Designing an antibody against a YlbF family regulator

The target is a YlbF family regulator from Eubacteriales, possibly a single domain of it.

Target sequence: MDNVRDCMEDLVNAIRASDEYQNFKEAEERVADVPGLVERIREYCWKNYELQTSDVEDLYERMEAFEDEYREFRKNPVVAEYLESELRICRMIQEINARITNVVELMI

The binder is an antibody Fv, numbered sequentially along each chain.

Starting design: VH: EVQLVESGGGLVQPGGSLRLSCAASGFSILSGVMHWVRQAPGKGLEWVGALFPNRFEFYNSNLKSRFTISRDTSKNTVYLQMNSLRAEDTAVYYCARSGKGPSGKLEDYWGQGTLVTVSS VL: DIQMTQSPSSLSASVGDRVTITCRASESVDFVLSWYQQKPGKAPKLLIYNAKSLQSGVPSRFSGSGSGTDFTLTISSLQPEDFATYYCKQTYTPHVTFGQGTKVEIK

The target's site comprises helical residues R42, E43, C45, W46, K47, Y49 to T53, R62, Y82 and E86, plus the loop S54 to V56. All structures and binding effects here come from computation, not measurement. Each design is built from and compared with the reference, the best design so far. Below, binder residues are marked heavy or light; unmarked residues are the target's.

Problem: Would heavy A50->F with light P94->W disrupt binding?

Solution: Yes, predicted binding is severely disrupted. Heavy A50 grazes W46, and light P94 in CDR-L3 rests against E43 and W46. The variant cannot be placed reliably. Large rings may crowd W46, though neither replacement is tested alone.

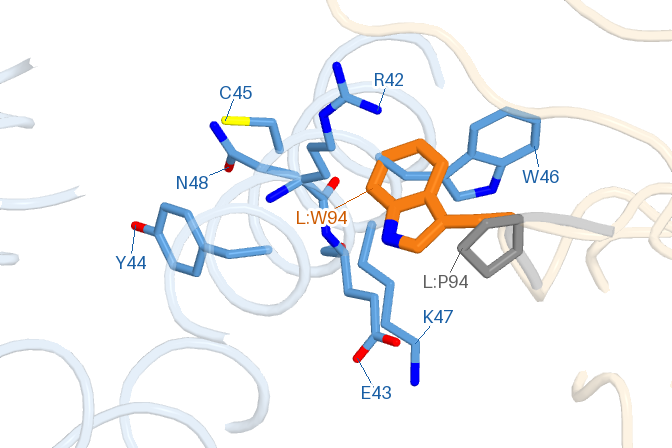
Light P94->W near E43 and W46, overlaid on the reference pose, with the old side chain gray, the new orange and target residues blue. Here and below, any dashes link polar atoms that lie close in one sampled model; a bond that most other predictions lack is treated as absent in the text.

Problem: Would light T91->V be a gain or a loss?

Solution: A predicted loss. Light T91 hydrogen-bonds to E50 and, through its backbone, to W46. Valine is similar in size but lacks the hydroxyl, so losing the E50 bond is a plausible cause, although the new pose is too uncertain to tell.

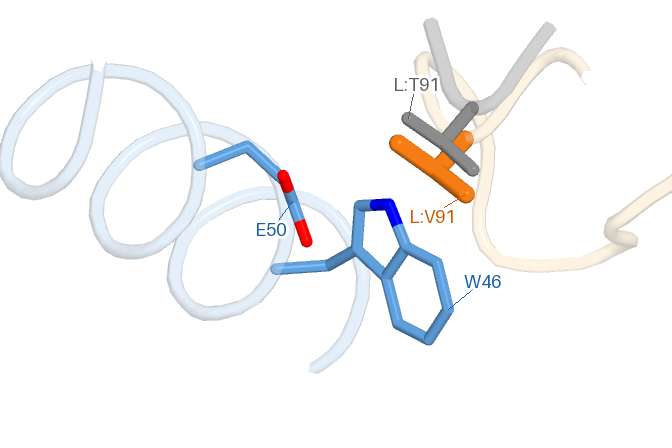
Light T91->V beside W46 and E50.

Problem: What do heavy V33->I, heavy N54->I and light Q55->L do to affinity?

Solution: They raise predicted affinity, and this design becomes the reference. Heavy I33 in CDR-H1 keeps valine's contact with Y49, heavy position 54 brushes C90 instead of E86, and light position 55 stays clear of the target. Heavy F52 gains C45 and light F31 gains S54, while heavy W47 loses W46. Better nonpolar packing may help, but no single replacement can be credited.

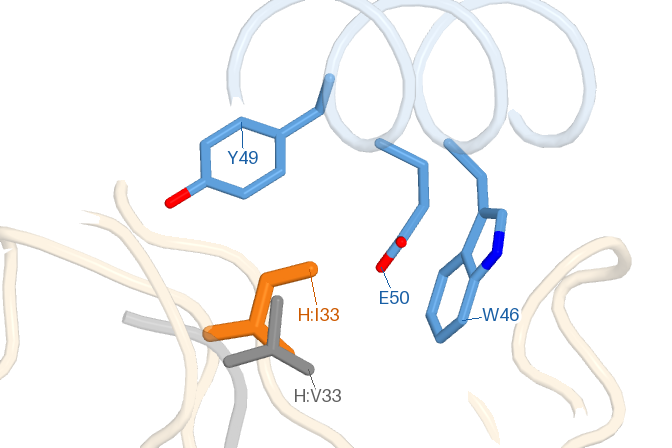
Heavy V33->I near W46, Y49 and E50.

Problem: Is light T93->I a help, a hindrance, or neither?

Solution: Neither, in the prediction, so the reference stands. A backbone hydrogen bond to W46 gives way to packing against E43 and K47, apparently an even trade.

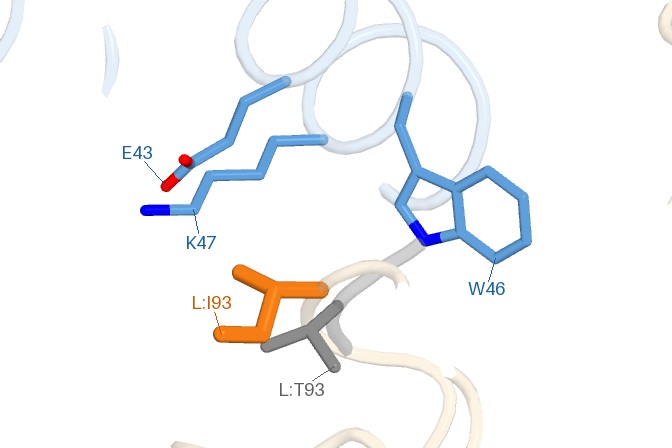
Light T93->I among E43, W46 and K47.

Problem: How would you characterise binding with heavy S31->R, F56->Y and F58->V?

Solution: Greatly impaired, as modelled. Heavy S31 only skims Y49, but in CDR-H2, heavy F56 lies against R42 and C45, and heavy F58 against R42 and W46. No dependable pose emerges. Altering both rings may undo that packing, though the arginine could also contribute.

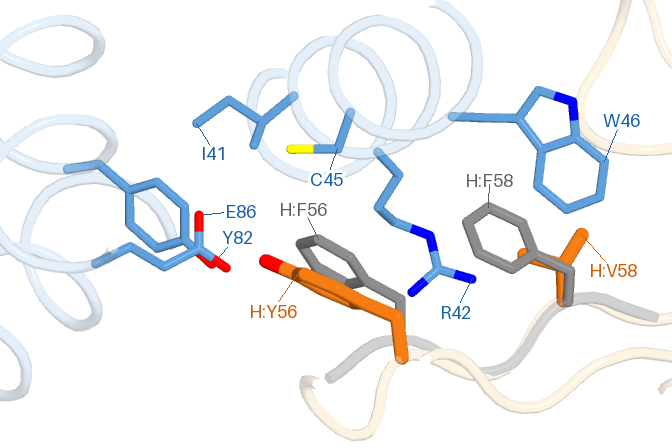
Heavy F56->Y and F58->V near R42, C45 and W46, overlaid on the reference pose.

Problem: Would heavy A50->V, heavy F56->T and light D30->R disrupt binding?

Solution: Yes, the predicted disruption is large, and the pose is unresolved. The replacements add bulk beside W46, remove the ring against R42 and C45, and swap light D30's salt bridge with R62 for a possible repulsion. Any of these could hurt.

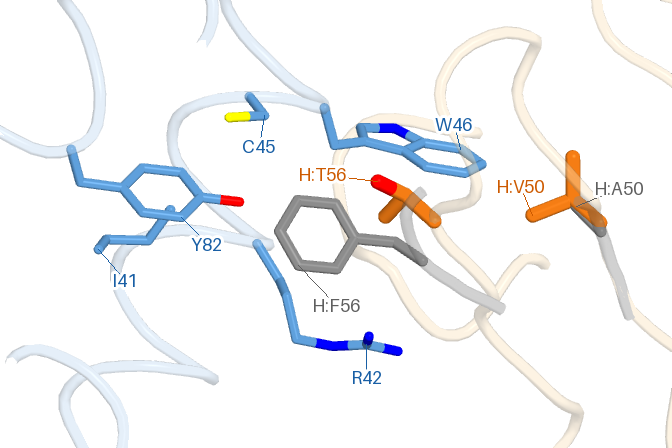
Heavy F56->T and A50->V near R42, C45 and W46, overlaid on the reference pose.

Problem: Would light F31->M, P94->Y and V96->I be a gain or a loss?

Solution: A large computed loss, with no trustworthy pose. Light F31 in CDR-L1 spans L51, S54, V56 and R62, while light P94 and V96 flank W46. Losing the broad phenyl ring or crowding W46 could each explain it.

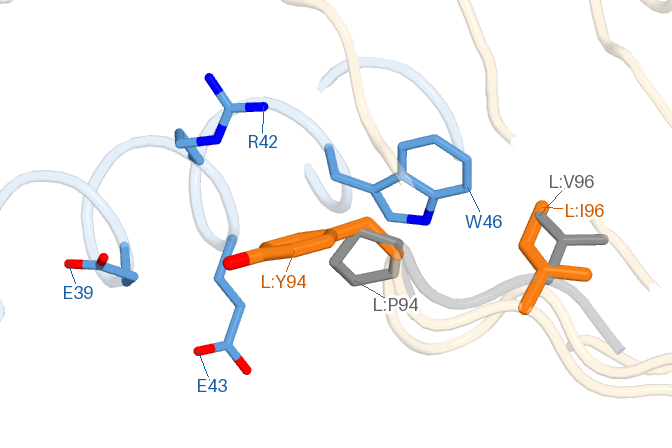
Light P94->Y and V96->I near R42, E43 and W46.

Problem: What do light N50->S, T91->I and Y92->F do to affinity?

Solution: They lower predicted affinity. Light position 50 in CDR-L2 shifts its hydrogen bond from the S54 backbone to the D55 backbone and loses V56. Light I91 keeps the backbone bond to W46 but merely leans on E50, and light F92 loosens from K47. New hydrogen bonds from heavy K100 to Q52 and light S53 to D55 apparently fail to compensate.

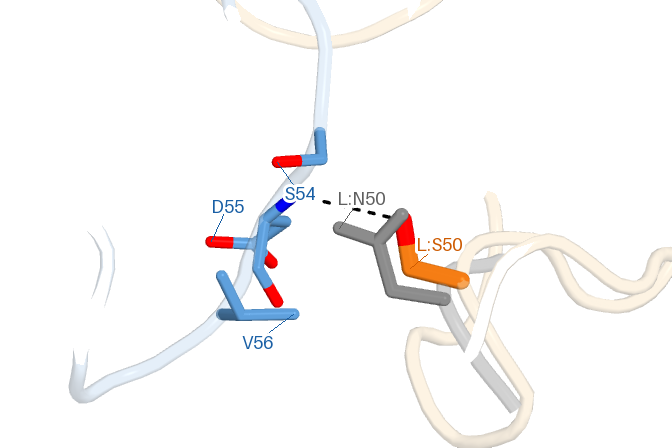
Light N50->S beside S54, D55 and V56.

Problem: What is your verdict on heavy F58->L with light P94->V?

Solution: A major hindrance, by prediction. Both original residues press against W46, and the variant has no convincing pose. Both replacements are nonpolar, which suggests that shape matters here as well as hydrophobicity.

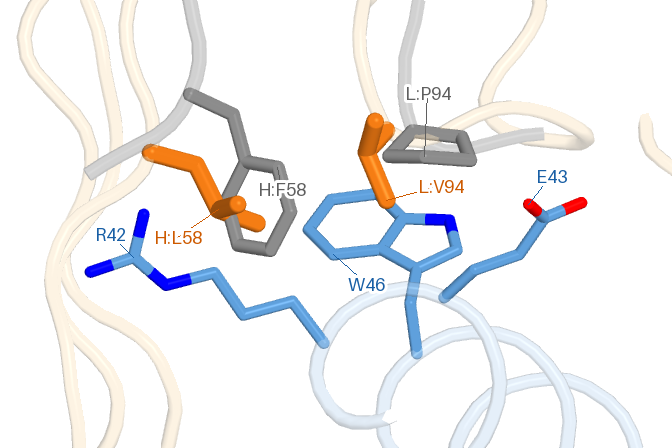
Heavy F58->L and light P94->V around R42, E43 and W46.

Problem: How would you characterise binding with heavy F58->E?

Solution: Sharply impaired in the model, with the pose left uncertain. Glutamate might seem a partner for R42, but it removes the ring lying against R42 and W46. Together with the valine and leucine designs, this suggests a need for an aromatic face.

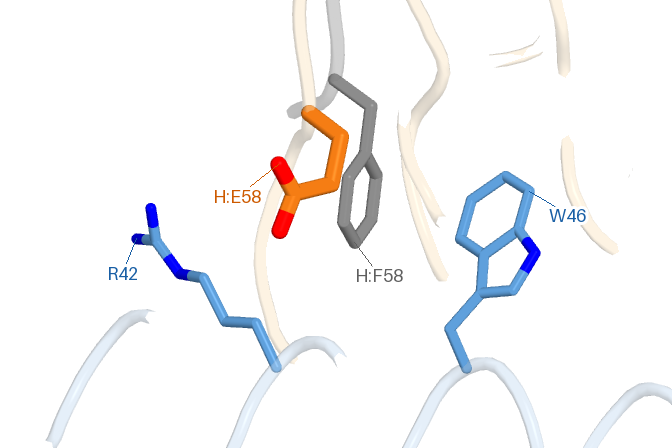
Heavy F58->E beside R42 and W46.

Problem: Would light N50->L disrupt binding?

Solution: Yes, predicted binding weakens. Leucine touches S54 and V56 but cannot hydrogen-bond to the S54 backbone, and light F31 loses S54 too. The serine design also lacks this bond, so asparagine's amide probably matters.

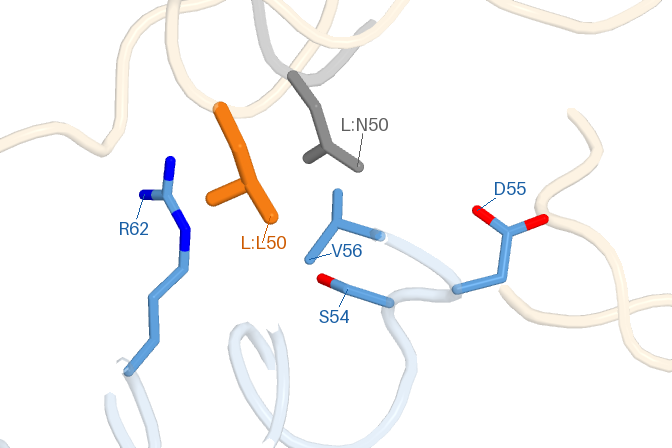
Light N50->L near S54, V56 and R62.

Problem: Would light V32->I be a gain or a loss?

Solution: Neither one is predicted, and valine stays. Both side chains only graze E50, so the extra carbon seems to add little.

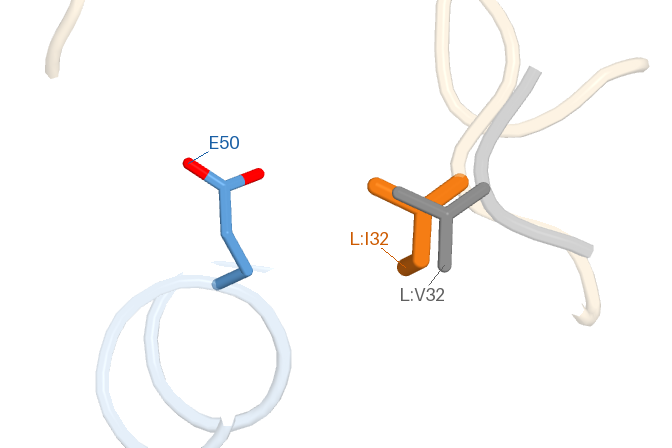
Light V32->I beside E50.

Problem: What does heavy E57->V do to affinity?

Solution: Nothing meaningful; computed affinity holds steady and the reference is kept. The hydrogen bond to R42 uses the binder's backbone and survives the replacement. Heavy A50 settles against W46, while light F31 loses S54.

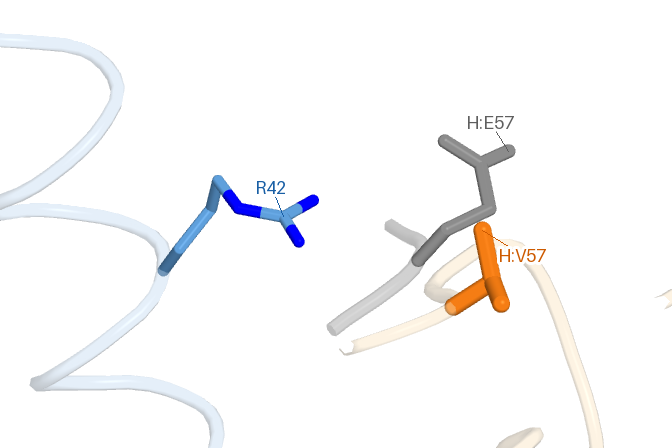
Heavy E57->V beside R42.

Problem: Does heavy F56->T alone help, hinder, or neither?

Solution: It hinders predicted binding. Threonine scarcely reaches R42 and loses C45, as does nearby heavy F52. The small polar side chain probably leaves this patch uncovered.

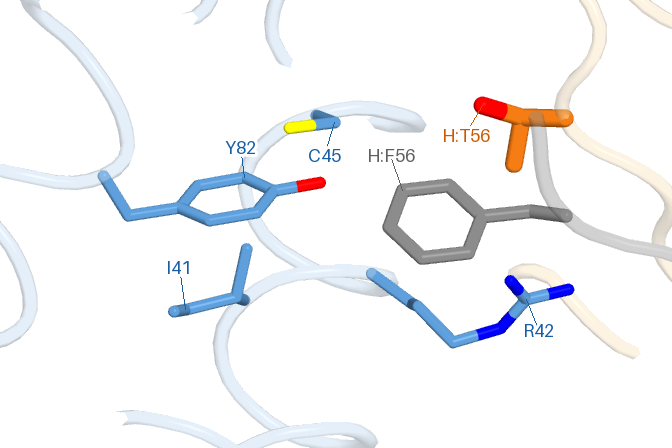
Heavy F56->T near R42 and C45.

Problem: How would you characterise binding with light V32->Y?

Solution: Improved, as modelled, giving a new reference. Where valine only brushes E50, tyrosine lies against E50 and L51. Its ring seems to bridge a gap that isoleucine cannot.

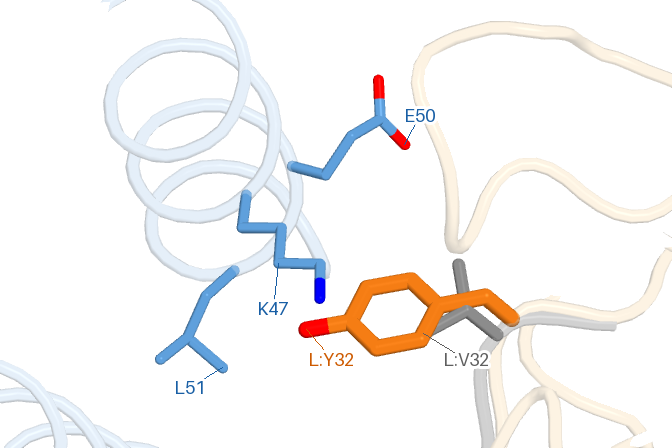
Light V32->Y near K47, E50 and L51.

Problem: Would heavy P53->L with heavy L106->I disrupt binding?

Solution: No, the pair enhances predicted binding and is carried forward. Heavy L53 keeps proline's contact with Y49, and heavy I106 in CDR-H3 meets D55, whereas leucine has no consistent contact. Heavy I33 gains W46, and heavy R55 gains C45 while losing packing against E86. The fit may be closer, but the two effects cannot be separated.

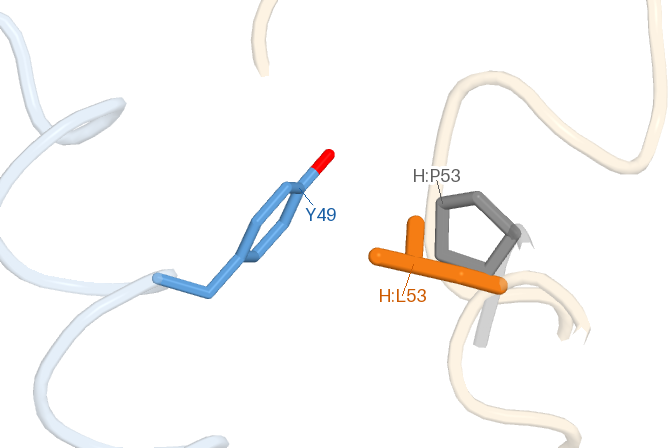
Heavy P53->L beside Y49.

This last design is the best overall, carrying heavy V33->I, P53->L, N54->I and L106->I and light V32->Y and Q55->L. It is predicted to bind far better than the start, with moderate confidence in its interface.

Final design: VH: EVQLVESGGGLVQPGGSLRLSCAASGFSILSGIMHWVRQAPGKGLEWVGALFLIRFEFYNSNLKSRFTISRDTSKNTVYLQMNSLRAEDTAVYYCARSGKGPSGKIEDYWGQGTLVTVSS VL: DIQMTQSPSSLSASVGDRVTITCRASESVDFYLSWYQQKPGKAPKLLIYNAKSLLSGVPSRFSGSGSGTDFTLTISSLQPEDFATYYCKQTYTPHVTFGQGTKVEIK

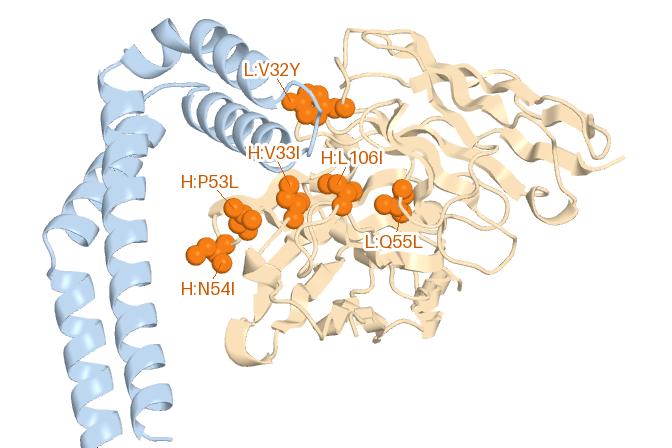
The final complex, with the target pale blue, the binder pale orange and side chains differing from the start as orange spheres.

The predictions favor close nonpolar packing around R42, C45, W46 and Y49. Phenylalanines at heavy 52, 56 and 58 supply much of it, supported by heavy I33 and L53 and compact light P94 and V96. Around E50, L51 and the adjoining loop, they favor the rings of light F31 and Y32.

The favored polar contacts are the light T91 hydroxyl with E50 and the light N50 amide with the S54 backbone. The final model also has salt bridges from light D30 to R62 and heavy R55 to E86, though neither is tested alone.

The predictions argue against removing the rings at heavy 56 and 58 or making light 50 and 91 nonpolar. Enlarging heavy A50 or light P94 also looks risky, on evidence from combined replacements only. Heavy 57 and light 93 each tolerate the nonpolar replacement tried, without benefit.